The target was a DUF5679 domain-containing protein from the Microgenomates group.

Target sequence: MFKNIIAPVQAWLLSRGQCVGCGSSLKNGKSEKAKVKDHDKVTCKCGRIFMFNTTNQTYRRALFEEV

Starting nanobody, numbered sequentially rather than by an antibody scheme: QVQLQESGGGLVQPGGSLRLSCAASGFTFDVFLMYWVRQAPEKGLEWVSTIFSDNHRKYYKDSVKGRFTVSRDNAKNTLYLQMNSLKPEDAAQYYCAKPGDGDYDDSDDFLEKFYRGQGTQVTVSS

The predicted pose of the binder on its target:
């Protein structure tokens, strides 16, 4: 199962503020206020969508219901 | 449709070298980071290397650092893995892999997939 061996690599990329699809810096993504409190929705130029937690300054992939 | 085709595997002695190639088509190669993974019967599937679309940021599994070099030629839609100082534990079926096209994370594999080729076999024997 490729997901299980790649997930740690993707988590590491996110901890560095990098898109898991293209590797672009998420600081350069399109940012907007999310419906989730204390979060921004960040869209990478490649189209992938992330959530930025403004309280702890961390990125995660957006869930389906958050977009 | 996404197609990935690995080649360049073979039989080498310990300490030898091989260069693997991955020909890509059916997608915009130069905007995706790419993976090398390998599968051996006794070790299962392992991550080997990641390369960003810019051909500069490269990451490796600790056991291959200093011996393997990943690279890409975006003009030729081709990914490479140069393998030097090969060891018996490097013997495996090697695959290149592309991240899925999904825009968000879902526990259902339908929305997040990885694409891979058929693989190329690397055998290391004394």
């Amino acid at each position: 199962m490729f997901k299980n061996i790649i997930a740690p690599v993707q988590a590491w990329l996110l901890s560095r503020g990098q898109c898991v699809g293209c590797g672009s810096s998420l600081k350069n993504g399109k940012s907007e206020k999310a419906k989730v409190k204390d979060h921004d929705k960040v869209t990478c130029k490649c189209g992938r969508i992330f959530m930025f937690n403004t309280t702890n300054q961390t990125y995660r992939r957006a869930l389906f219901e958050e977009v | 449709q996404v197609q990935l085709q690995e080649s360049g595997g073979g039989l080498v002695q310990p300490g030898g070298s091989l260069r693997l190639s991955c020909a890509a088509s059916g997608f915009t190669f130069d905007v995706f980071l790419m993976y090398w993974v390998r599968q051996a019967p006794e070790k299962g599937l392992e991550w080997v290397s990641t390369i960003f679309s810019d051909n500069h940021r490269k990451y490796y599994k600790d056991s291959v650092k200093g011996r393997f070099t990943v690279s890409r030629d975006n003009a030729k839609n081709t990914l490479y893995l140069q393998m030097n100082s090969l060891k018996p534990e490097d013997a495996a079926q090697y695959y290149c892999a592309k991240p899925g096209d999904g825009d968000y994370d879902d526990s259902d594999d339908f929305l997040e997939k990885f694409y891979r080729g058929q693989g190329t076999q690397v055998t290391v024997s004394s």

All structures and effects on binding described here came from computation, not experiment.

## Trial 1: D101P/D103P

The first trial put two prolines into the binder's CDR3 loop, D101P/D103P. D101 had only grazed the target's R48, while D103 shared a backbone hydrogen bond with the target's I49. Predicted binding was about the same, so the starting design remained the template, the best design so far. P103 kept the bond and rested against I49, though the binder's G102 lost its hydrogen bond to target R61. Proline lacks a backbone NH, so the surviving bond presumably used its carbonyl.

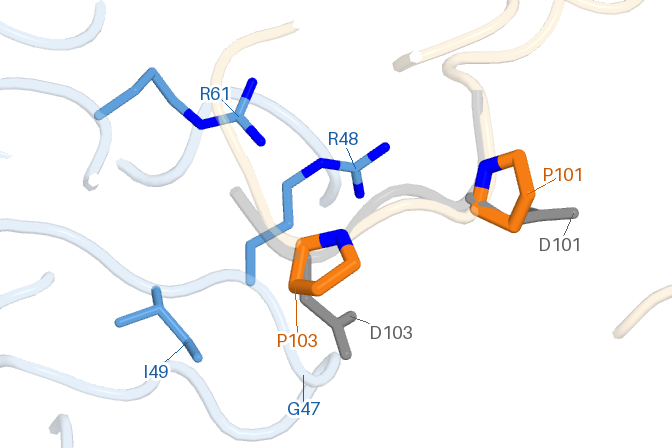
D101P/D103P beside target G47, R48, I49 and R61, with old side chains gray, new ones orange and target residues blue. Only one of the repeated predictions is pictured each time, with dashes for its possible hydrogen bonds; the text counts only contacts that most of the models share.

## Trial 2: D105V/F114L

Next came D105V/F114L, also in CDR3. D105 had bonded backbone to backbone with target A62, and F114 had leaned on the target's helical F2 and I6. Predicted binding was stronger, and both replacements entered the template. Those contacts survived, and V105 now lay against target R61. Elsewhere, binder D103, F110 and L111 settled onto target I49, R60 and K3, respectively. Valine may have suited the hydrocarbon stem of arginine, but either replacement could have driven the gain.

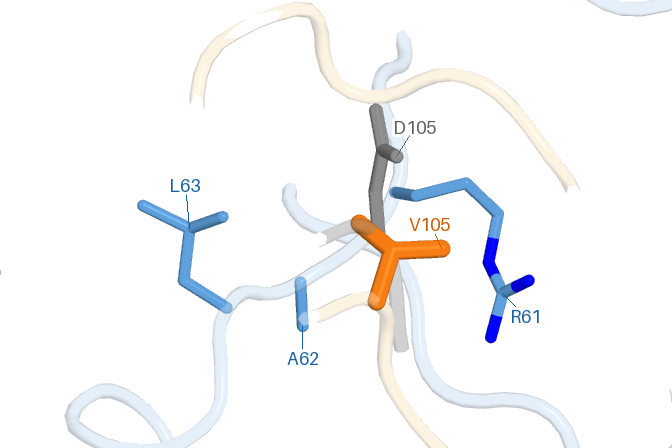
D105V with target R61, A62 and L63.

## Trial 3: G100Y/Y104R

G100Y/Y104R changed a CDR3 glycine whose backbone bonded to target R48 and a tyrosine nestled against target L63, F64 and V67. By the model, this variant was less likely to bind, and it was dropped. It could not be placed reliably on the target. Perhaps position 100 had no room for a ring, or arginine's charge suited the hydrophobic patch poorly.

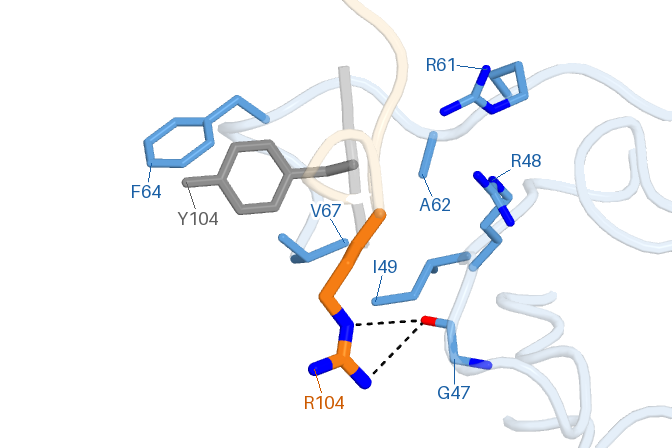
Y104R amid target residues including R61, A62, F64 and V67.

## Trial 4: Y59L/V105I

In Y59L/V105I, the old CDR2 tyrosine had touched target W12, and the valine had met target R61 and A62. Predicted binding hardly moved, and the template stood. Both new residues kept those contacts, with I105 adding a backbone hydrogen bond to target F64. Similar nonpolar surfaces apparently served about equally well.

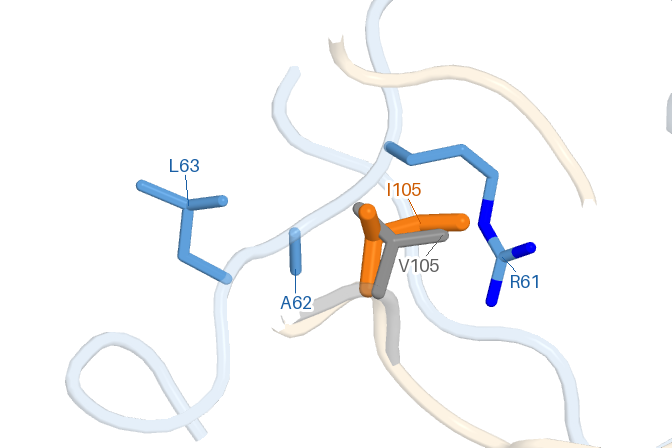
V105I next to target R61, A62 and L63.

## Trial 5: R57F/V105E

R57F/V105E removed a CDR2 arginine that had hydrogen-bonded to the backbone of target G23, and put an acid where valine lay along target R61. The result was a far poorer predicted binder, and was discarded. No dependable binding geometry emerged. Glutamate beside arginine might have looked attractive, but the loss of valine's packing, of the G23 bond, or of both may have mattered more.

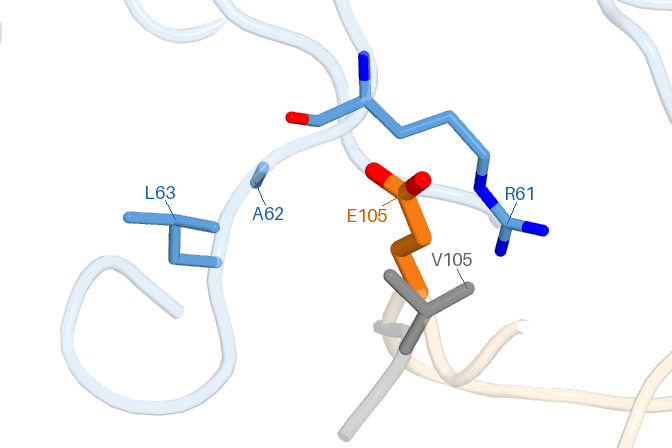
V105E near target R61, A62 and L63.

## Trial 6: V105F/D109E

V105F/D109E enlarged two CDR3 side chains: the valine against target R61, and an aspartate that formed a salt bridge with target K3. Predicted binding was much weaker, leaving the template unchanged. The model found no convincing arrangement for the complex. A ring may have crowded position 105, or the longer acid may have disturbed the salt bridge.

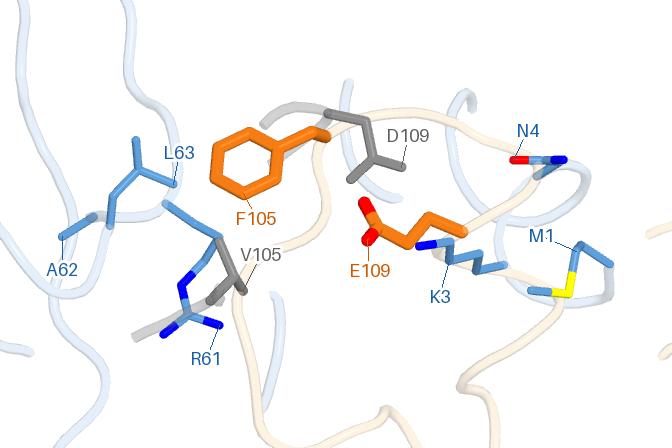
V105F/D109E laid onto the template's pose, with target K3, N4, R61, A62 and L63.

## Trial 7: L33N/V105A

L33N/V105A made a CDR1 leucine polar and trimmed the valine beside target R61. L33 had covered target V20 and G21 and shared a backbone hydrogen bond with G21. The model judged the variant far less likely to bind, and neither replacement was kept. Its placement was too uncertain to reveal contacts. Both changes removed nonpolar surface, a plausible cause of the decline.

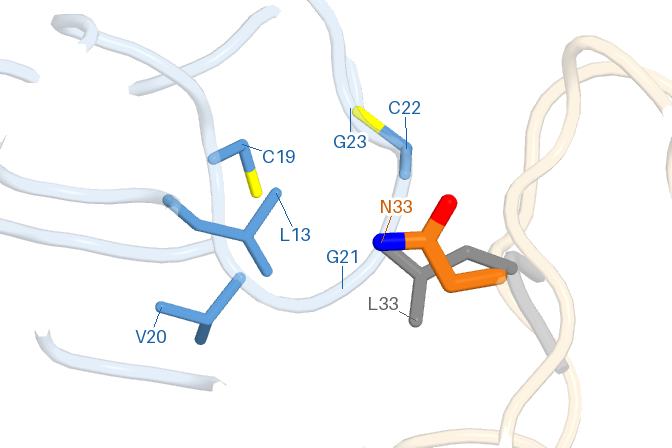
L33N with target L13 and the stretch from C19 to G23.

## Trial 8: Y35I/Y104F

Two binder tyrosines changed in Y35I/Y104F. Y35 in CDR1 had rested on the target's helical I6 and V9, and Y104 on target L63, F64 and V67. This was a much poorer predicted binder, so the template kept both tyrosines. Without a trustworthy structure, the reason stayed open: isoleucine may have fallen short of the helix, or the hydroxyl at 104 may have mattered.

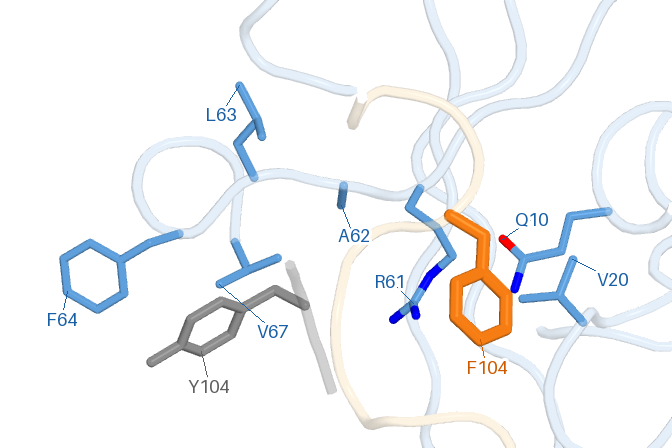
Y104F laid onto the template's pose, near target residues including L63, F64 and V67.

## Trial 9: E112D/K113D

E112D/K113D shortened one CDR3 acid and reversed its neighbor's charge. E112 had formed salt bridges with target R48 and R61, and its backbone had bonded to target Q10; K113 had no consistent partner. The variant was more likely to bind, by the model, and became the template. D112 retained only the R61 bridge, D113 paired with target K3, and binder L33 lost touch with target V20. Trading a lysine for an acid plausibly suited this basic surface, although the two replacements were never separated.

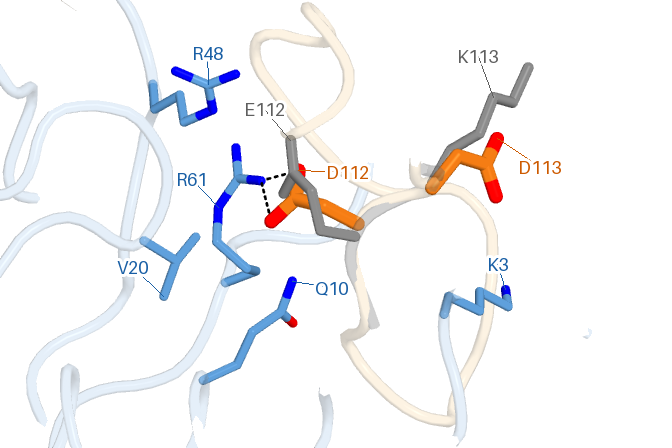
E112D/K113D among target K3, Q10, V20, R48 and R61.

## Trial 10: F32E/P99I

F32E/P99I altered a CDR1 phenylalanine that had just brushed target G21 and R48, and a CDR3 proline that sat on G21. Predicted binding stayed roughly level, and the pair was not adopted. E32 formed a salt bridge with R48, while I99 covered target V20 and G21 and bonded to R48 through its backbone. However, binder K98 now lay near the likewise positive R48, and binder Y35 and F110 lost contact with target V9 and L63, respectively. Gains and losses may have canceled.

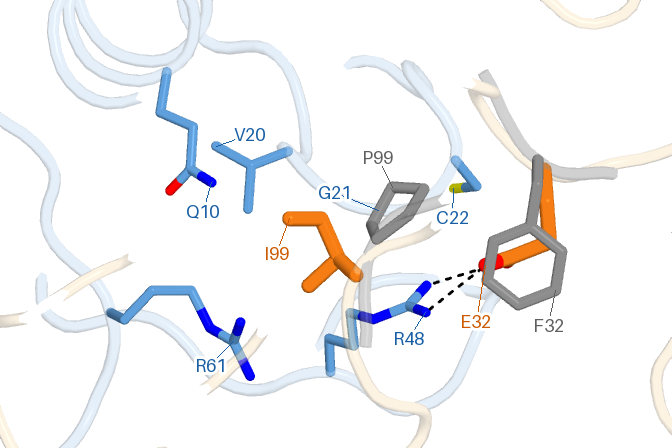
F32E/P99I with target residues including V20, G21, C22 and R48.

## Trial 11: P99I

P99I was then tried alone, again replacing the proline on target G21. It gave a better predicted binder and was carried forward. I99 spread across target V20, G21 and R48, and the retained binder F32 settled against target G21, C22 and C46. This added packing apparently outweighed the loss of binder L33's packing on G21 and of D113's bridge to target K3. The comparison with trial 10 suggested that, alongside I99, a ring at 32 was worth more than a salt bridge.

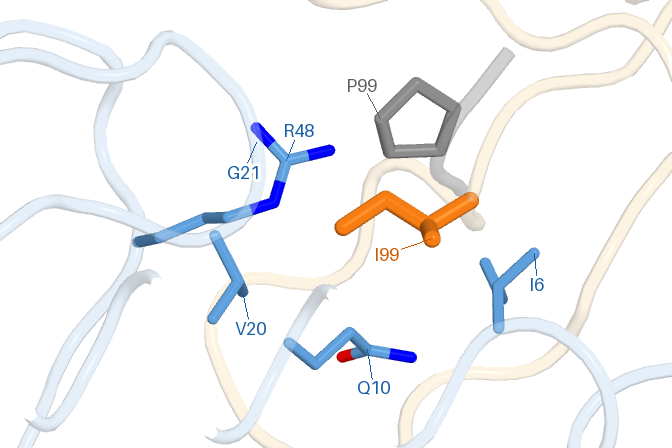
P99I beside target I6, Q10, V20, G21 and R48.

## Trial 12: L111I/D112I

L111I/D112I placed adjacent isoleucines in CDR3. L111 had touched target K3 and A7, and D112 had lain against target R61 in a salt bridge. Predicted binding became far weaker, and the template stayed. I111 found no lasting partner, and I112 met target Q10 instead of R61. Binder F32 also left target G21, C22 and C46, although binder L33 and L45 gained contacts. Losing the charge pair probably hurt, and the isoleucines, branched close to the backbone, may also have reshaped the loop.

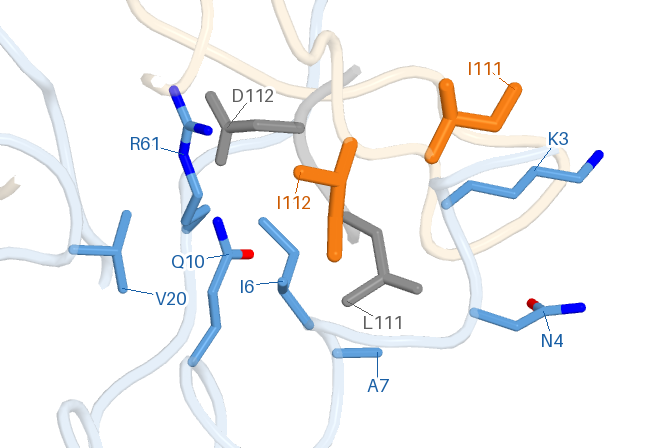
L111I/D112I amid target residues including K3, A7, Q10 and R61.

## Trial 13: F52V/D103I

In F52V/D103I, the old CDR2 ring had contacted target W12, L13 and G23. D103 had rested on target I49, its backbone bonding to both I49 and target R61. The model rated this variant less likely to bind, and it was set aside. V52 merely skimmed target Q18, C22 and G23, while I103 kept the hydrogen bonds but lost the packing. Binder F32 again withdrew from target G21, C22 and C46. Valine was probably too small to stand in for the ring, though I103 could have contributed.

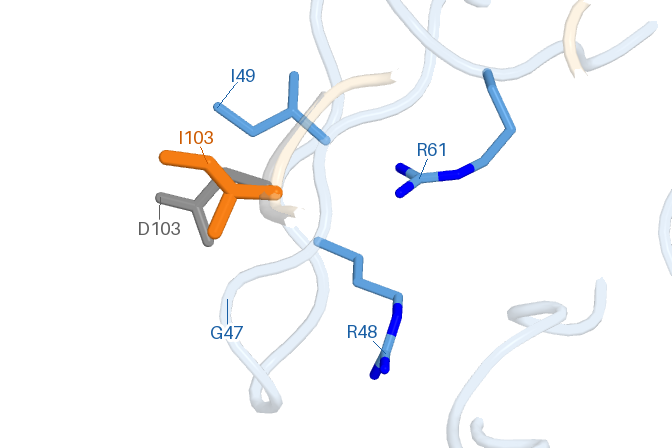
D103I with target G47, R48, I49 and R61.

## Trial 14: D103P

D103P by itself replaced the same aspartate beside target I49 and R61. It was neither a clearly better nor a clearly poorer predicted binder, so the template kept D103. Proline preserved the backbone bonds and the contact with I49's surface. As in trial 1, the charge at this position seemed dispensable.

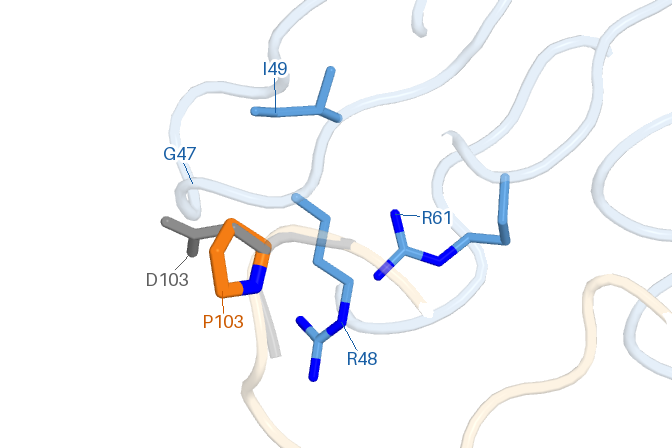
D103P next to target G47, R48, I49 and R61.

## Trial 15: V31F/Y35E

V31F/Y35E changed CDR1, where V31 had lightly touched target G21 and C22, and Y35 had covered target I6 and V9. Binding was predicted to be much weaker, and neither replacement was retained. F31 remained peripheral, and E35 scarcely reached the helix. Binder F32 lost target C22 and C46, while binder L33 traded target L13 for G21. Together with trial 8, this suggested that position 35 needed a large ring, though both trials carried a second change.

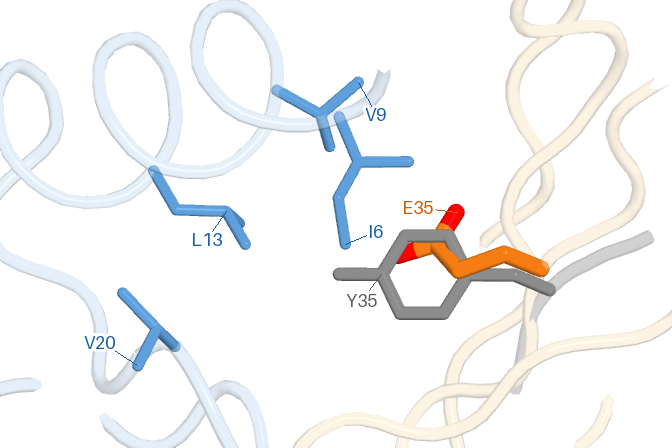
Y35E near target I6, V9, L13 and V20.

## Trial 16: R57S/S107F

R57S/S107F shrank the CDR2 arginine, by now only glancing off target Q18 and G23, and enlarged a CDR3 serine that had hydrogen-bonded to target K3. This made a poorer predicted binder, and the template held. S57 had no stable contact, F107 only grazed target L63, and binder F32 slipped from target G21, C22 and C46. The missing K3 bond was a plausible cost, but so was the arginine, whose removal had also accompanied the decline in trial 5.

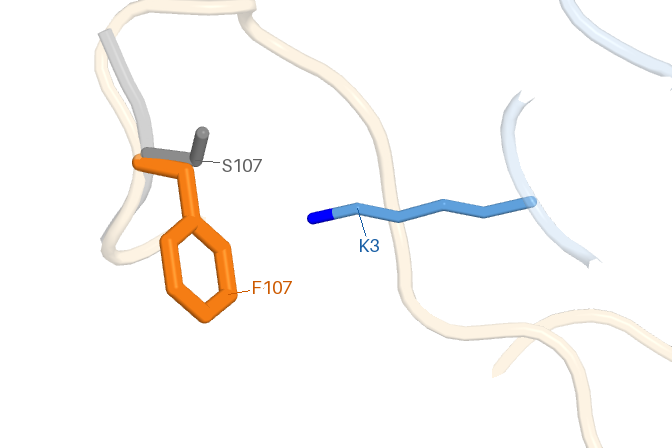
S107F beside target K3.

## The resulting design

The best design carried P99I/D105V/E112D/K113D/F114L. By the model, it was far more likely to bind than the starting nanobody, and its interface was predicted with confidence.

Its sequence was: QVQLQESGGGLVQPGGSLRLSCAASGFTFDVFLMYWVRQAPEKGLEWVSTIFSDNHRKYYKDSVKGRFTVSRDNAKNTLYLQMNSLKPEDAAQYYCAKIGDGDYVDSDDFLDDLYRGQGTQVTVSS

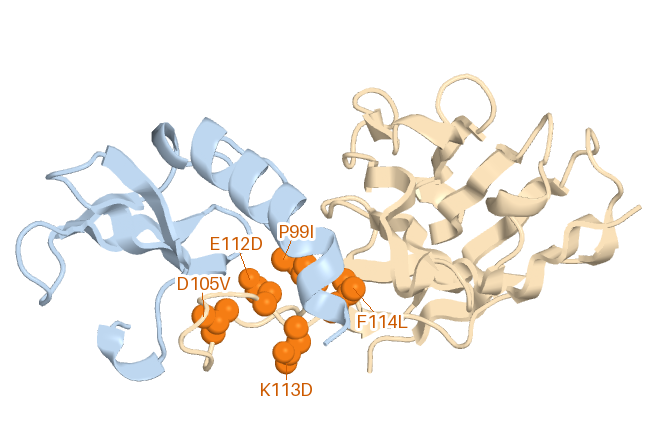
The whole final complex, with the target pale blue, the binder pale orange and side chains differing from the start as orange spheres.

## What the predictions favored

On the target's N-terminal helix, the predictions favored a broad hydrophobic cover: binder Y35, L114 and framework V37, L45 and W47, with F52 and Y59 near target W12. The target's V20 to G23 loop was best served by nonpolar side chains, supplied by binder F32, L33 and I99. Of the adopted replacements, only P99I showed its benefit alone.

Along target I49 and R61 to F64, they favored CDR3 backbone hydrogen bonds, supported by tyrosine at binder position 104 and valine or isoleucine at 105, while 103 tolerated proline. Around the target's basic residues, they favored acids and small polar groups: binder D101 at target R48, D112 at R61, and S107 and D109 at K3.

The changes to avoid, each seen only alongside another replacement, were removing the binder's rings at 35 or 52, making 33 polar, replacing R57, G100 or Y104, putting alanine, glutamate or phenylalanine at 105, and making 107 or 112 hydrophobic. Opposite charge alone was no guarantee: at binder positions 32 and 105, both beside target arginines, the better predicted binders carried nonpolar side chains.